# Tuning a nanobody against an HNH endonuclease

A histidine on a target helix, hydrogen-bonded to two of the nanobody's tyrosines, marks this site on an HNH endonuclease from Actinomycetota. All structures and shifts in binding here are computed, not measured.

Target: MSAVVDDVGAKRWVTQCALSRICGICAEPLGRPVAFLGTPDEIAHNALHLPPMHAGCADAHRRTTAADPAWQVVLTAGFEFVRAAKEDDDRRPTFQPNSLLPADSGG

Starting nanobody: QWQLVESGGGLVQAGGSLRLSCTASGFDFGRNYFGWYRQTAGNEREWVAFIYVGGLTIYADSVKGRFTISRDNAKNTVYLQMNSLKPEDTAVYYCATTDVRDKSGDQYWGQGTPVTVSS

Predicted structure:
């Protein structure tokens, strides 16, 4: 079976990043601050879908990929990881930063 | 060093399907994300899809629901399954990665595989 790394694999990785506090880009341990990439809509709803990252990894990924010019970097000291309910239309888990830090907190 | 080779492009009628492949050689396929991009004549490259470590995927709105990115870590290969193709999907398709161990942010690209969708 040529696997698509399926929804199960994707959820497993995102969950591992959340619970073990590892960067979704480089797989190394997270520290403080933790960074997320999100669209303005995701940020406004405090419901981000990409895993946590190092601040440097998030910024480099955003700058080099041009994947979504609306991506913004969110810095936080902490976050909640929330699984989707079975009745939700969007079944992706979300990350909800809960201790926001300024974007240029002096580095 | 990364080396990326795309294949699977060609001529297809609107409504048809193609599966693109990107075979990567390098030292850490399983720990990197990969992306597909496309470029039409006279335009900048446009992002199509990413697949991250562990299989998380994201798509550009223009292809969501029609294209599926996947990876096979055992074969060091990334795929783009393109269904319900439209003439506006005509482009040269590239796969790309960034070496996540080297924080420089340098991107690595394949040579591209042309796709033509006829009406």
């Amino acid at each position: 079976m040529s696997a698509v790394v399926d929804d199960v694999g994707a959820k497993r990785w995102v969950t591992q990043c959340a619970l073990s506090r590892i960067c979704g880009i480089c797989a190394e341990p997270l520290g403080r601050p933790v960074a997320f990439l999100g669209t303005p809509d995701e940020i406004a709803h405090n419901a981000l879908h990409l895993p946590p990252m190092h601040a440097g990894c998030a910024d480099a990924h955003r700058r080099t990929t041009a994947a979504d010019p609306a991506w913004q970097v969110v810095l936080t000291a902490g976050f909640e990881f929330v699984r989707a309910a079975k009745e939700d239309d969007d079944r992706r888990p979300t990350f909800q930063p809960n201790s926001l830090l300024p974007a240029d907190s002096g580095g | 060093q990364w080396q990326l080779v795309e294949s699977g492009g060609g001529l297809v009628q609107a409504g048809g399907s193609l599966r693109l492949s990107c075979t990567a050689s390098g030292f850490d396929f399983g720990r990197n994300y990969f992306g597909w991009y496309r470029q039409t004549a006279g335009n900048e490259r446009e992002w199509v899809a990413f697949i991250y470590v562990g299989g998380l995927t994201i798509y550009a709105d223009s292809v969501k629901g029609r294209f599926t990115i996947s990876r096979d870590n055992a074969k060091n290969t990334v795929y783009l399954q393109m269904n319900s193709l439209k003439p506006e999907d005509t482009a040269v398709y590239y796969c790309a990665t960034t070496d996540v161990r080297d924080k420089s942010g340098d991107q690595y690209w394949g040579q591209g595989t042309p796709v033509t969708v006829s009406s």

Numbering is sequential along each chain, with no antibody scheme.

## T57S and I58V

Q: In the binder's CDR2, Thr57 has no steady contact and Ile58 rests against target Trp71. With T57S and I58V, would predicted binding suffer?

A: No, it would actually improve, making this the running best. Ser57 forms a backbone hydrogen bond with target Val4, and Val58 meets target Ser2, Ala3 and Trp71. Smaller side chains may let CDR2 settle beside the target's first strand.

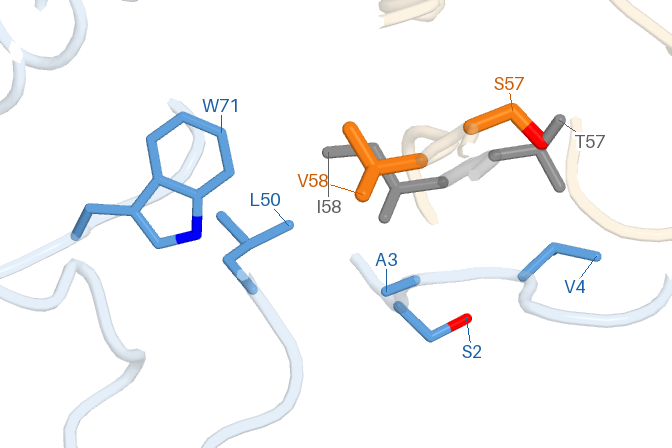
I58V and T57S (old side chains gray, new orange) with target Ser2, Ala3, Val4 and Trp71 (blue). The close-ups each come from a single predicted structure, whose polar contacts are dashed; the text follows the consensus of the predictions, so the two can differ.

## V53L and K103R

Q: Binder Val53 touches target Trp13, while Lys103 in CDR3 grazes target Cys57. Does the modelled V53L and K103R variant hold on as well as before?

A: Yes, and even better, by prediction, so both changes carry forward. Leu53 keeps the tryptophan contact. Arg103 hydrogen-bonds to target His54, lies against Gly56 and Cys57, and makes a backbone hydrogen bond to Arg63. These additions may explain the gain, though neither change is tested alone.

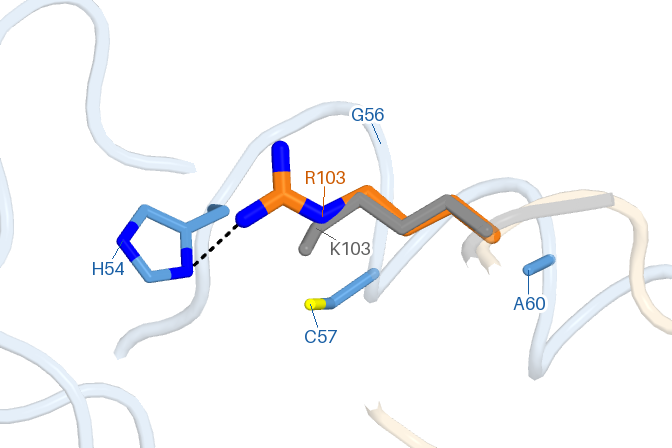
K103R with target His54, Gly56, Cys57 and Ala60.

## G54Y and S104W

Q: Binder Gly54 and Ser104 make backbone hydrogen bonds to target Ala10 and Arg63, respectively. Do G54Y and S104W damage predicted binding?

A: They do; it suffers, and both are dropped. Tyr54 keeps its backbone bond and adds target Trp13, but Trp104 finds no lasting partner. The lost bond or the extra bulk could be responsible.

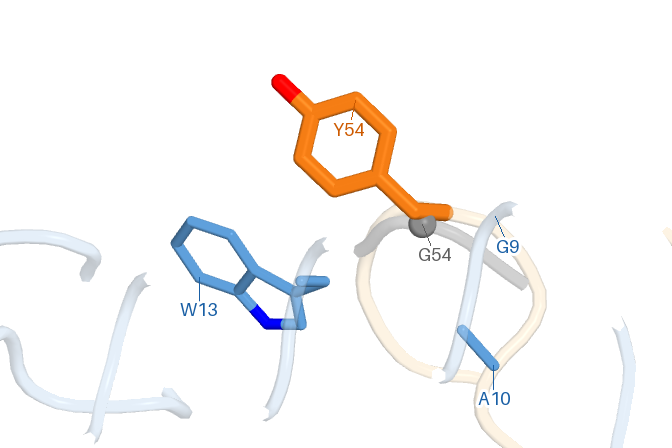
G54Y with target Gly9, Ala10 and Trp13.

## R103V and S104D

Q: Binder Arg103 engages target His54, Gly56 and Cys57 and, like its neighbour Ser104, bonds to target Arg63. If R103V and S104D were made, would predicted binding suffer?

A: Yes, severely, and the running best stands. No reliable pose emerges. Valine lacks arginine's reach and hydrogen-bonding group, a plausible cost, though the aspartate may contribute.

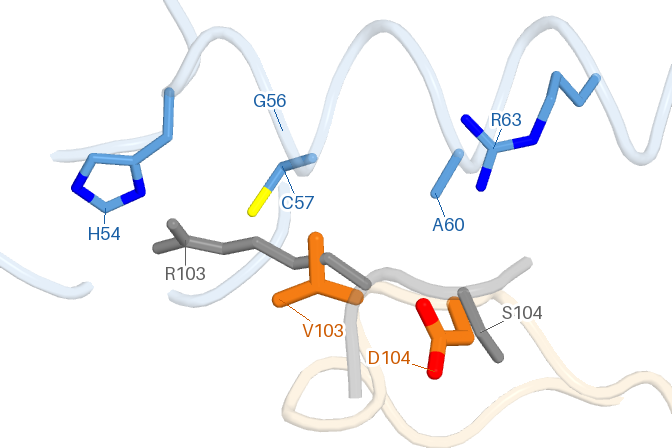
R103V and S104D with target His54, Gly56, Cys57 and Arg63.

## Y52V and G54Y

Q: Binder Tyr52 touches target Ile25 and Leu50 and hydrogen-bonds to His61, the site's central histidine. Binder Gly54 pairs with target Ala10. Is the Y52V and G54Y variant expected to hold on as well?

A: No, its predicted hold is far weaker, and it is discarded. Its placement is uncertain, but valine cannot supply tyrosine's ring or hydroxyl, and bulk at 54 may compound that loss.

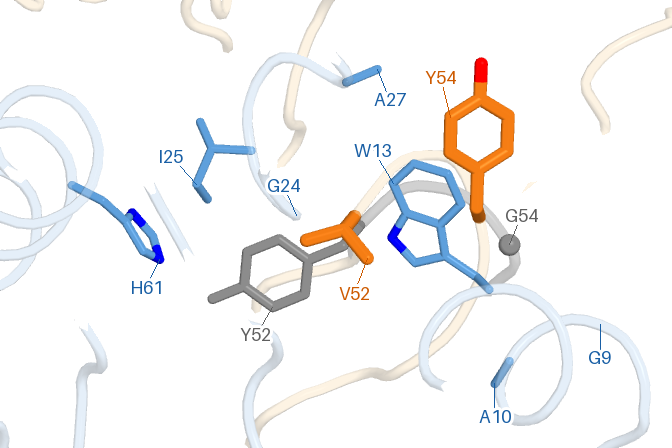
Y52V and G54Y laid onto the earlier pose, with target Ala10, Trp13, Ile25 and His61.

## G54A and S57T

Q: Binder Gly54 and Ser57 bond backbone to backbone with target Ala10 and Val4. Do G54A and S57T harm computed binding?

A: They do, greatly, and neither is kept. The design has no convincing pose. Since the starting nanobody accommodates Thr57, suspicion falls on Ala54: the loop may need glycine's small size or backbone freedom.

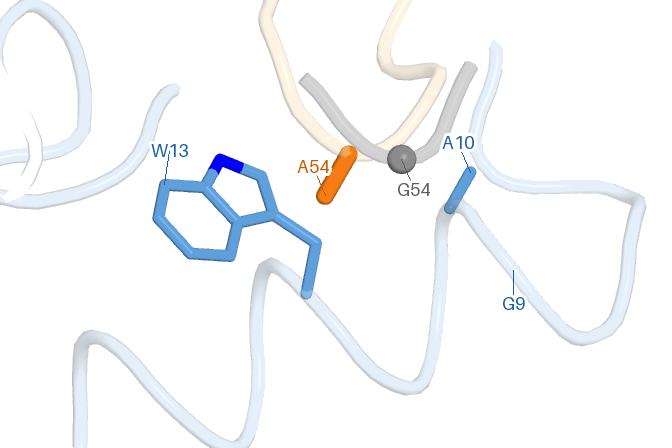
G54A laid onto the earlier pose, with target Gly9, Ala10 and Trp13.

## F50L and R103V

Q: Binder Phe50 in CDR2 contacts target His61, Thr65 and Trp71, while binder Arg103 reaches target His54. Would F50L and R103V weaken predicted binding?

A: Yes, sharply, so the running best stays. The complex cannot be modelled with confidence. Both designs containing Val103 fare badly, but losing the broad aromatic face at 50 could also matter.

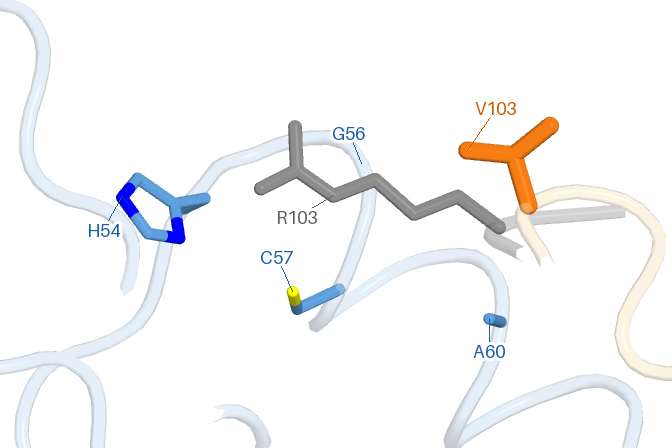
R103V with target His54, Gly56, Cys57 and Ala60.

## Y33H and V100D

Q: Tyr33 in CDR1 touches target Ile25 and hydrogen-bonds to His61; Val100 in CDR3 covers target Ile25 and Cys26. With Y33H and V100D, does the modelled nanobody grip as well?

A: No, its predicted grip is much poorer, and the pair is dropped. His33 bonds to the backbone of target Gly24 and Ile25 but misses His61, and Asp100 only brushes target Ile25. A shorter ring and a charge beside a nonpolar patch are both plausible costs.

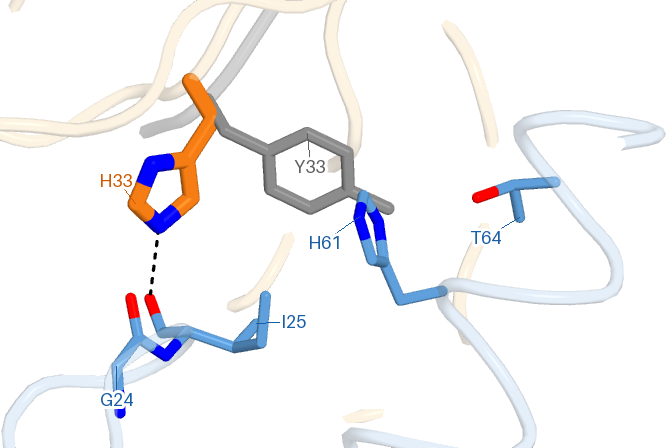
Y33H with target Gly24, Ile25, His61 and Thr64.

## S57T and D102N

Q: Binder Ser57 pairs with the backbone of target Val4, while Asp102 in CDR3 has no steady partner. Do S57T and D102N damage predicted binding?

A: They don't; it improves, giving a new running best. Thr57 keeps the backbone bond and Asn102 remains unengaged, so their contacts don't explain the gain. Elsewhere, framework Tyr37 and Trp47 gain contacts with target Thr64 and Trp71, while binder Arg103 loses its bond to target Arg63. Threonine's acceptance here further implicates G54A in the earlier pairing.

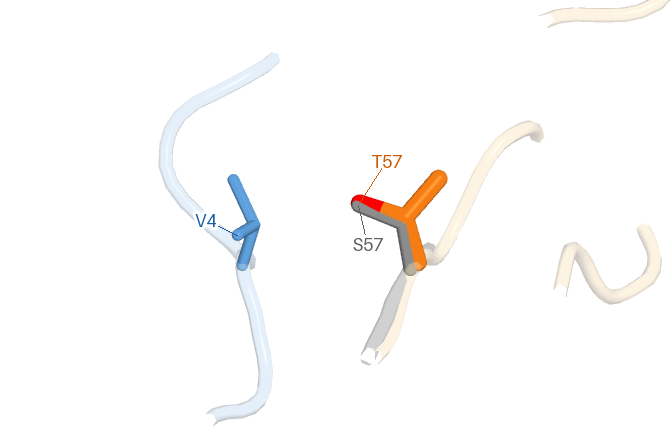
S57T with target Val4.

## L56E and G105P

Q: Leu56 in CDR2 sits among target Ala10, Val14 and Pro51; Gly105 in CDR3 skims target Ala60. If L56E and G105P were made, would computed binding suffer?

A: Yes, heavily, and neither is retained. No trustworthy pose results. Glutamate probably suits these nonpolar neighbours poorly, and proline may distort CDR3.

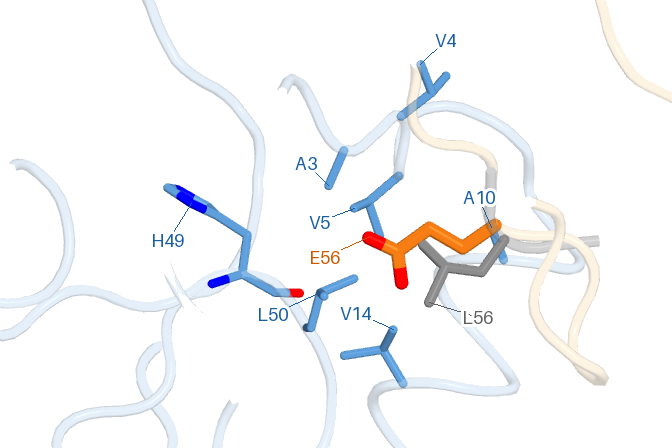
L56E laid onto the earlier pose, with target Val5, Ala10, Val14 and Leu50.

## Y33N and R103S

Q: Binder Tyr33 and Arg103 hydrogen-bond to target His61 and His54, respectively. Is the Y33N and R103S variant predicted to hold on as well?

A: No, far less well in the model, so the running best remains. Asn33 bonds only to the backbone of target Ile25, and Ser103 has no stable contact. Both seem too short to reach the histidines.

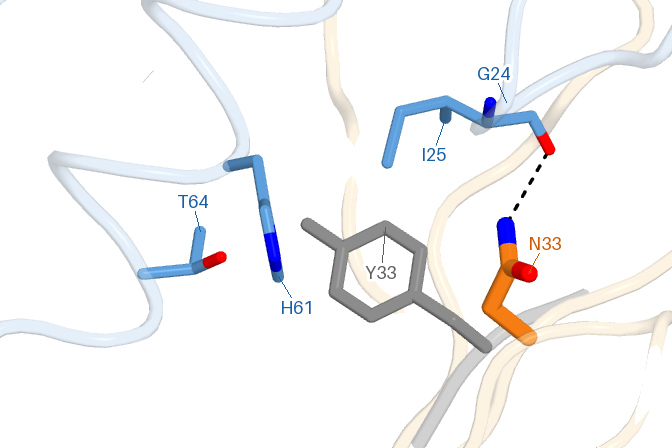
Y33N with target Gly24, Ile25, His61 and Thr64.

## V58T and R103H

Q: Binder Val58 now nestles against target Met1, Ala3 and Trp71, and binder Arg103 against target His54, Gly56 and Cys57. Do V58T and R103H hurt predicted binding?

A: They do; it declines, and both are set aside. Thr58 just grazes target Leu50 and Trp71, while His103 disengages. Added polarity at 58 and shorter reach at 103 may each loosen the fit.

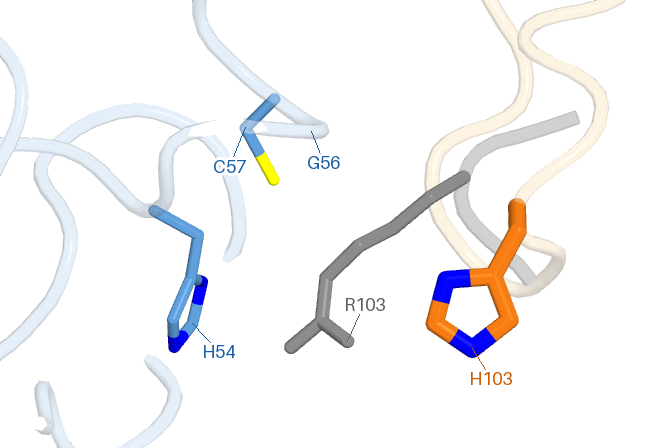
R103H with target His54, Gly56 and Cys57.

## G54N and Y59S

Q: Binder Gly54 pairs with target Ala10. Tyr59 in CDR2 bonds to the backbone of target Ser2 and leans on Val4. Would predicted binding suffer with G54N and Y59S?

A: Yes, by a wide margin, so neither carries forward. Asn54 touches target Trp13 but loses its backbone bond, and Ser59 keeps no steady contact. CDR2 seems to lose two anchors at once.

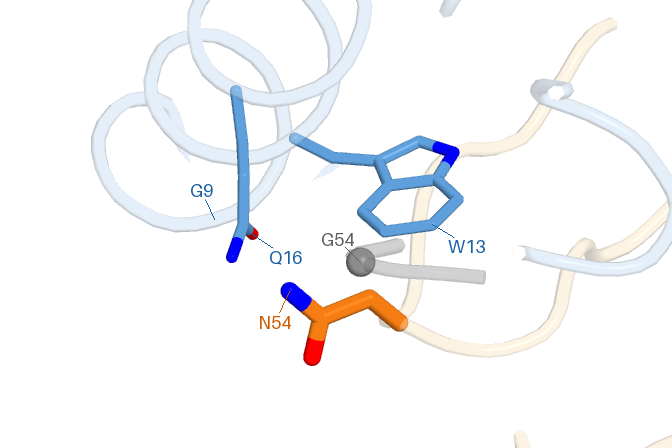
G54N with target Gly9, Trp13 and Gln16.

## Y33K and F50L

Q: Binder Tyr33 and Phe50 both press against target His61. Does the modelled Y33K and F50L variant hold on as firmly?

A: No, its predicted hold is much weaker, and the running best stands. Without a dependable pose, the reason is tentative: removing two rings may dismantle the aromatic enclosure around the histidine.

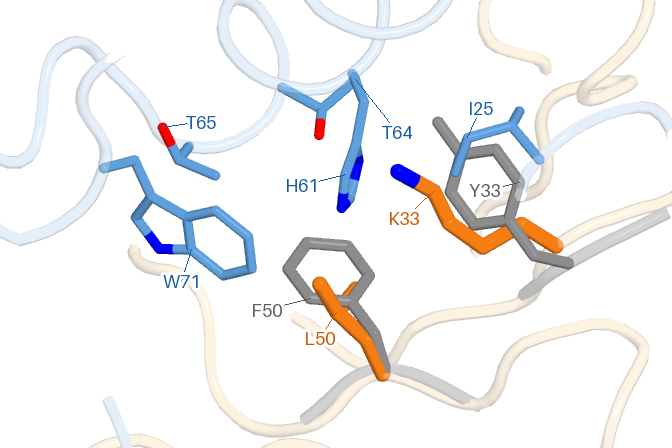
Y33K and F50L laid onto the earlier pose, with target Ile25, His61, Thr65 and Trp71.

## Y33L and T57A

Q: Binder Tyr33 spans target Ile25 and His61, and binder Thr57 pairs with target Val4. Do Y33L and T57A damage computed binding?

A: They do, badly, and both are dropped. Leu33 retains only target Ile25, and Ala57 loses its backbone bond. The nanobody shifts, breaking the salt bridge from its Arg31 to target Glu28. Nonpolar contact alone may be insufficient at 33.

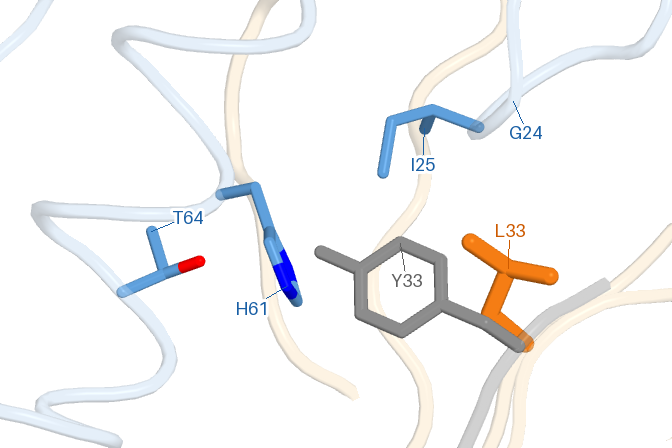
Y33L with target Gly24, Ile25, His61 and Thr64.

## Y33H and T57V

Q: Binder Tyr33 and Thr57 again begin bonded to target His61 and Val4. If Y33H and T57V were made, would predicted binding suffer?

A: Yes, greatly, leaving the running best unchanged. His33 bonds to the backbone of target Gly24 and Ile25, Val57 trades its bond for contact with target Val5, and the pose moves. Losing target His61 is a likely factor, though Val57 may share the blame.

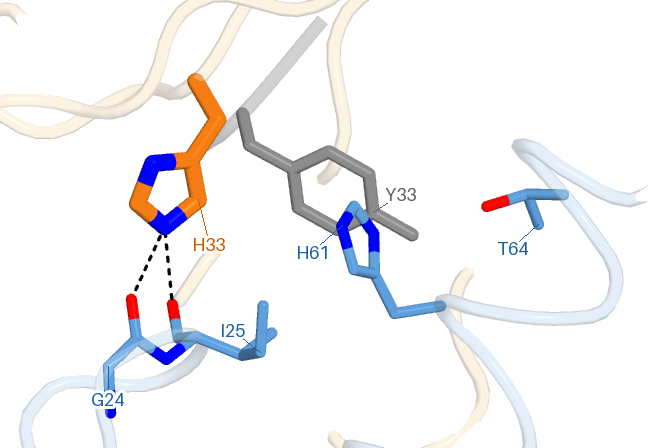
Y33H with target Gly24, Ile25, His61 and Thr64.

## What this target wants

The best design overall carries V53L, I58V, D102N and K103R, with position 57 back at threonine. It is predicted to bind far better than the start.

Final nanobody: QWQLVESGGGLVQAGGSLRLSCTASGFDFGRNYFGWYRQTAGNEREWVAFIYLGGLTVYADSVKGRFTISRDNAKNTVYLQMNSLKPEDTAVYYCATTDVRNRSGDQYWGQGTPVTVSS

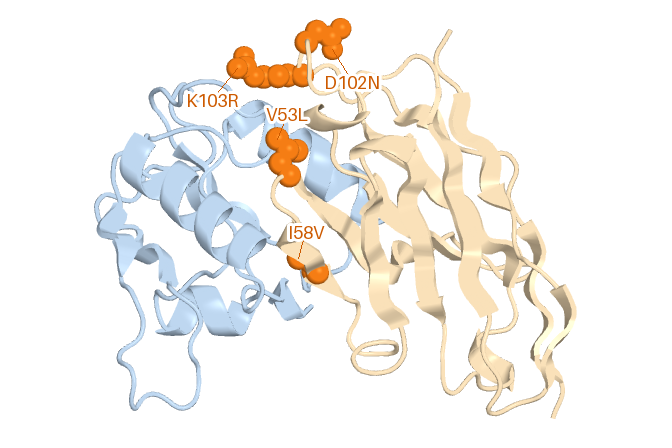
The final complex, target pale blue and binder pale orange, with side chains that differ from the start as orange spheres.

The predictions favor aromatic binder residues around target His61: Tyr33, Phe50 and Tyr52, with both tyrosines supplying hydrogen bonds. They favor a long arginine at binder position 103 to reach target His54, and backbone pairing from binder Gly54, Thr57 and Tyr59 to target Ala10, Val4 and Ser2. Serine also pairs at 57. Nonpolar side chains at binder positions 53, 56, 58 and 100 suit target Trp13, Val14, Trp71 and Ile25, respectively.

The predictions disfavor replacing those aromatics, shortening Arg103, enlarging Gly54, or putting charged or polar groups at 56, 58 or 100. Because the changes come in pairs, each single-position preference remains an inference.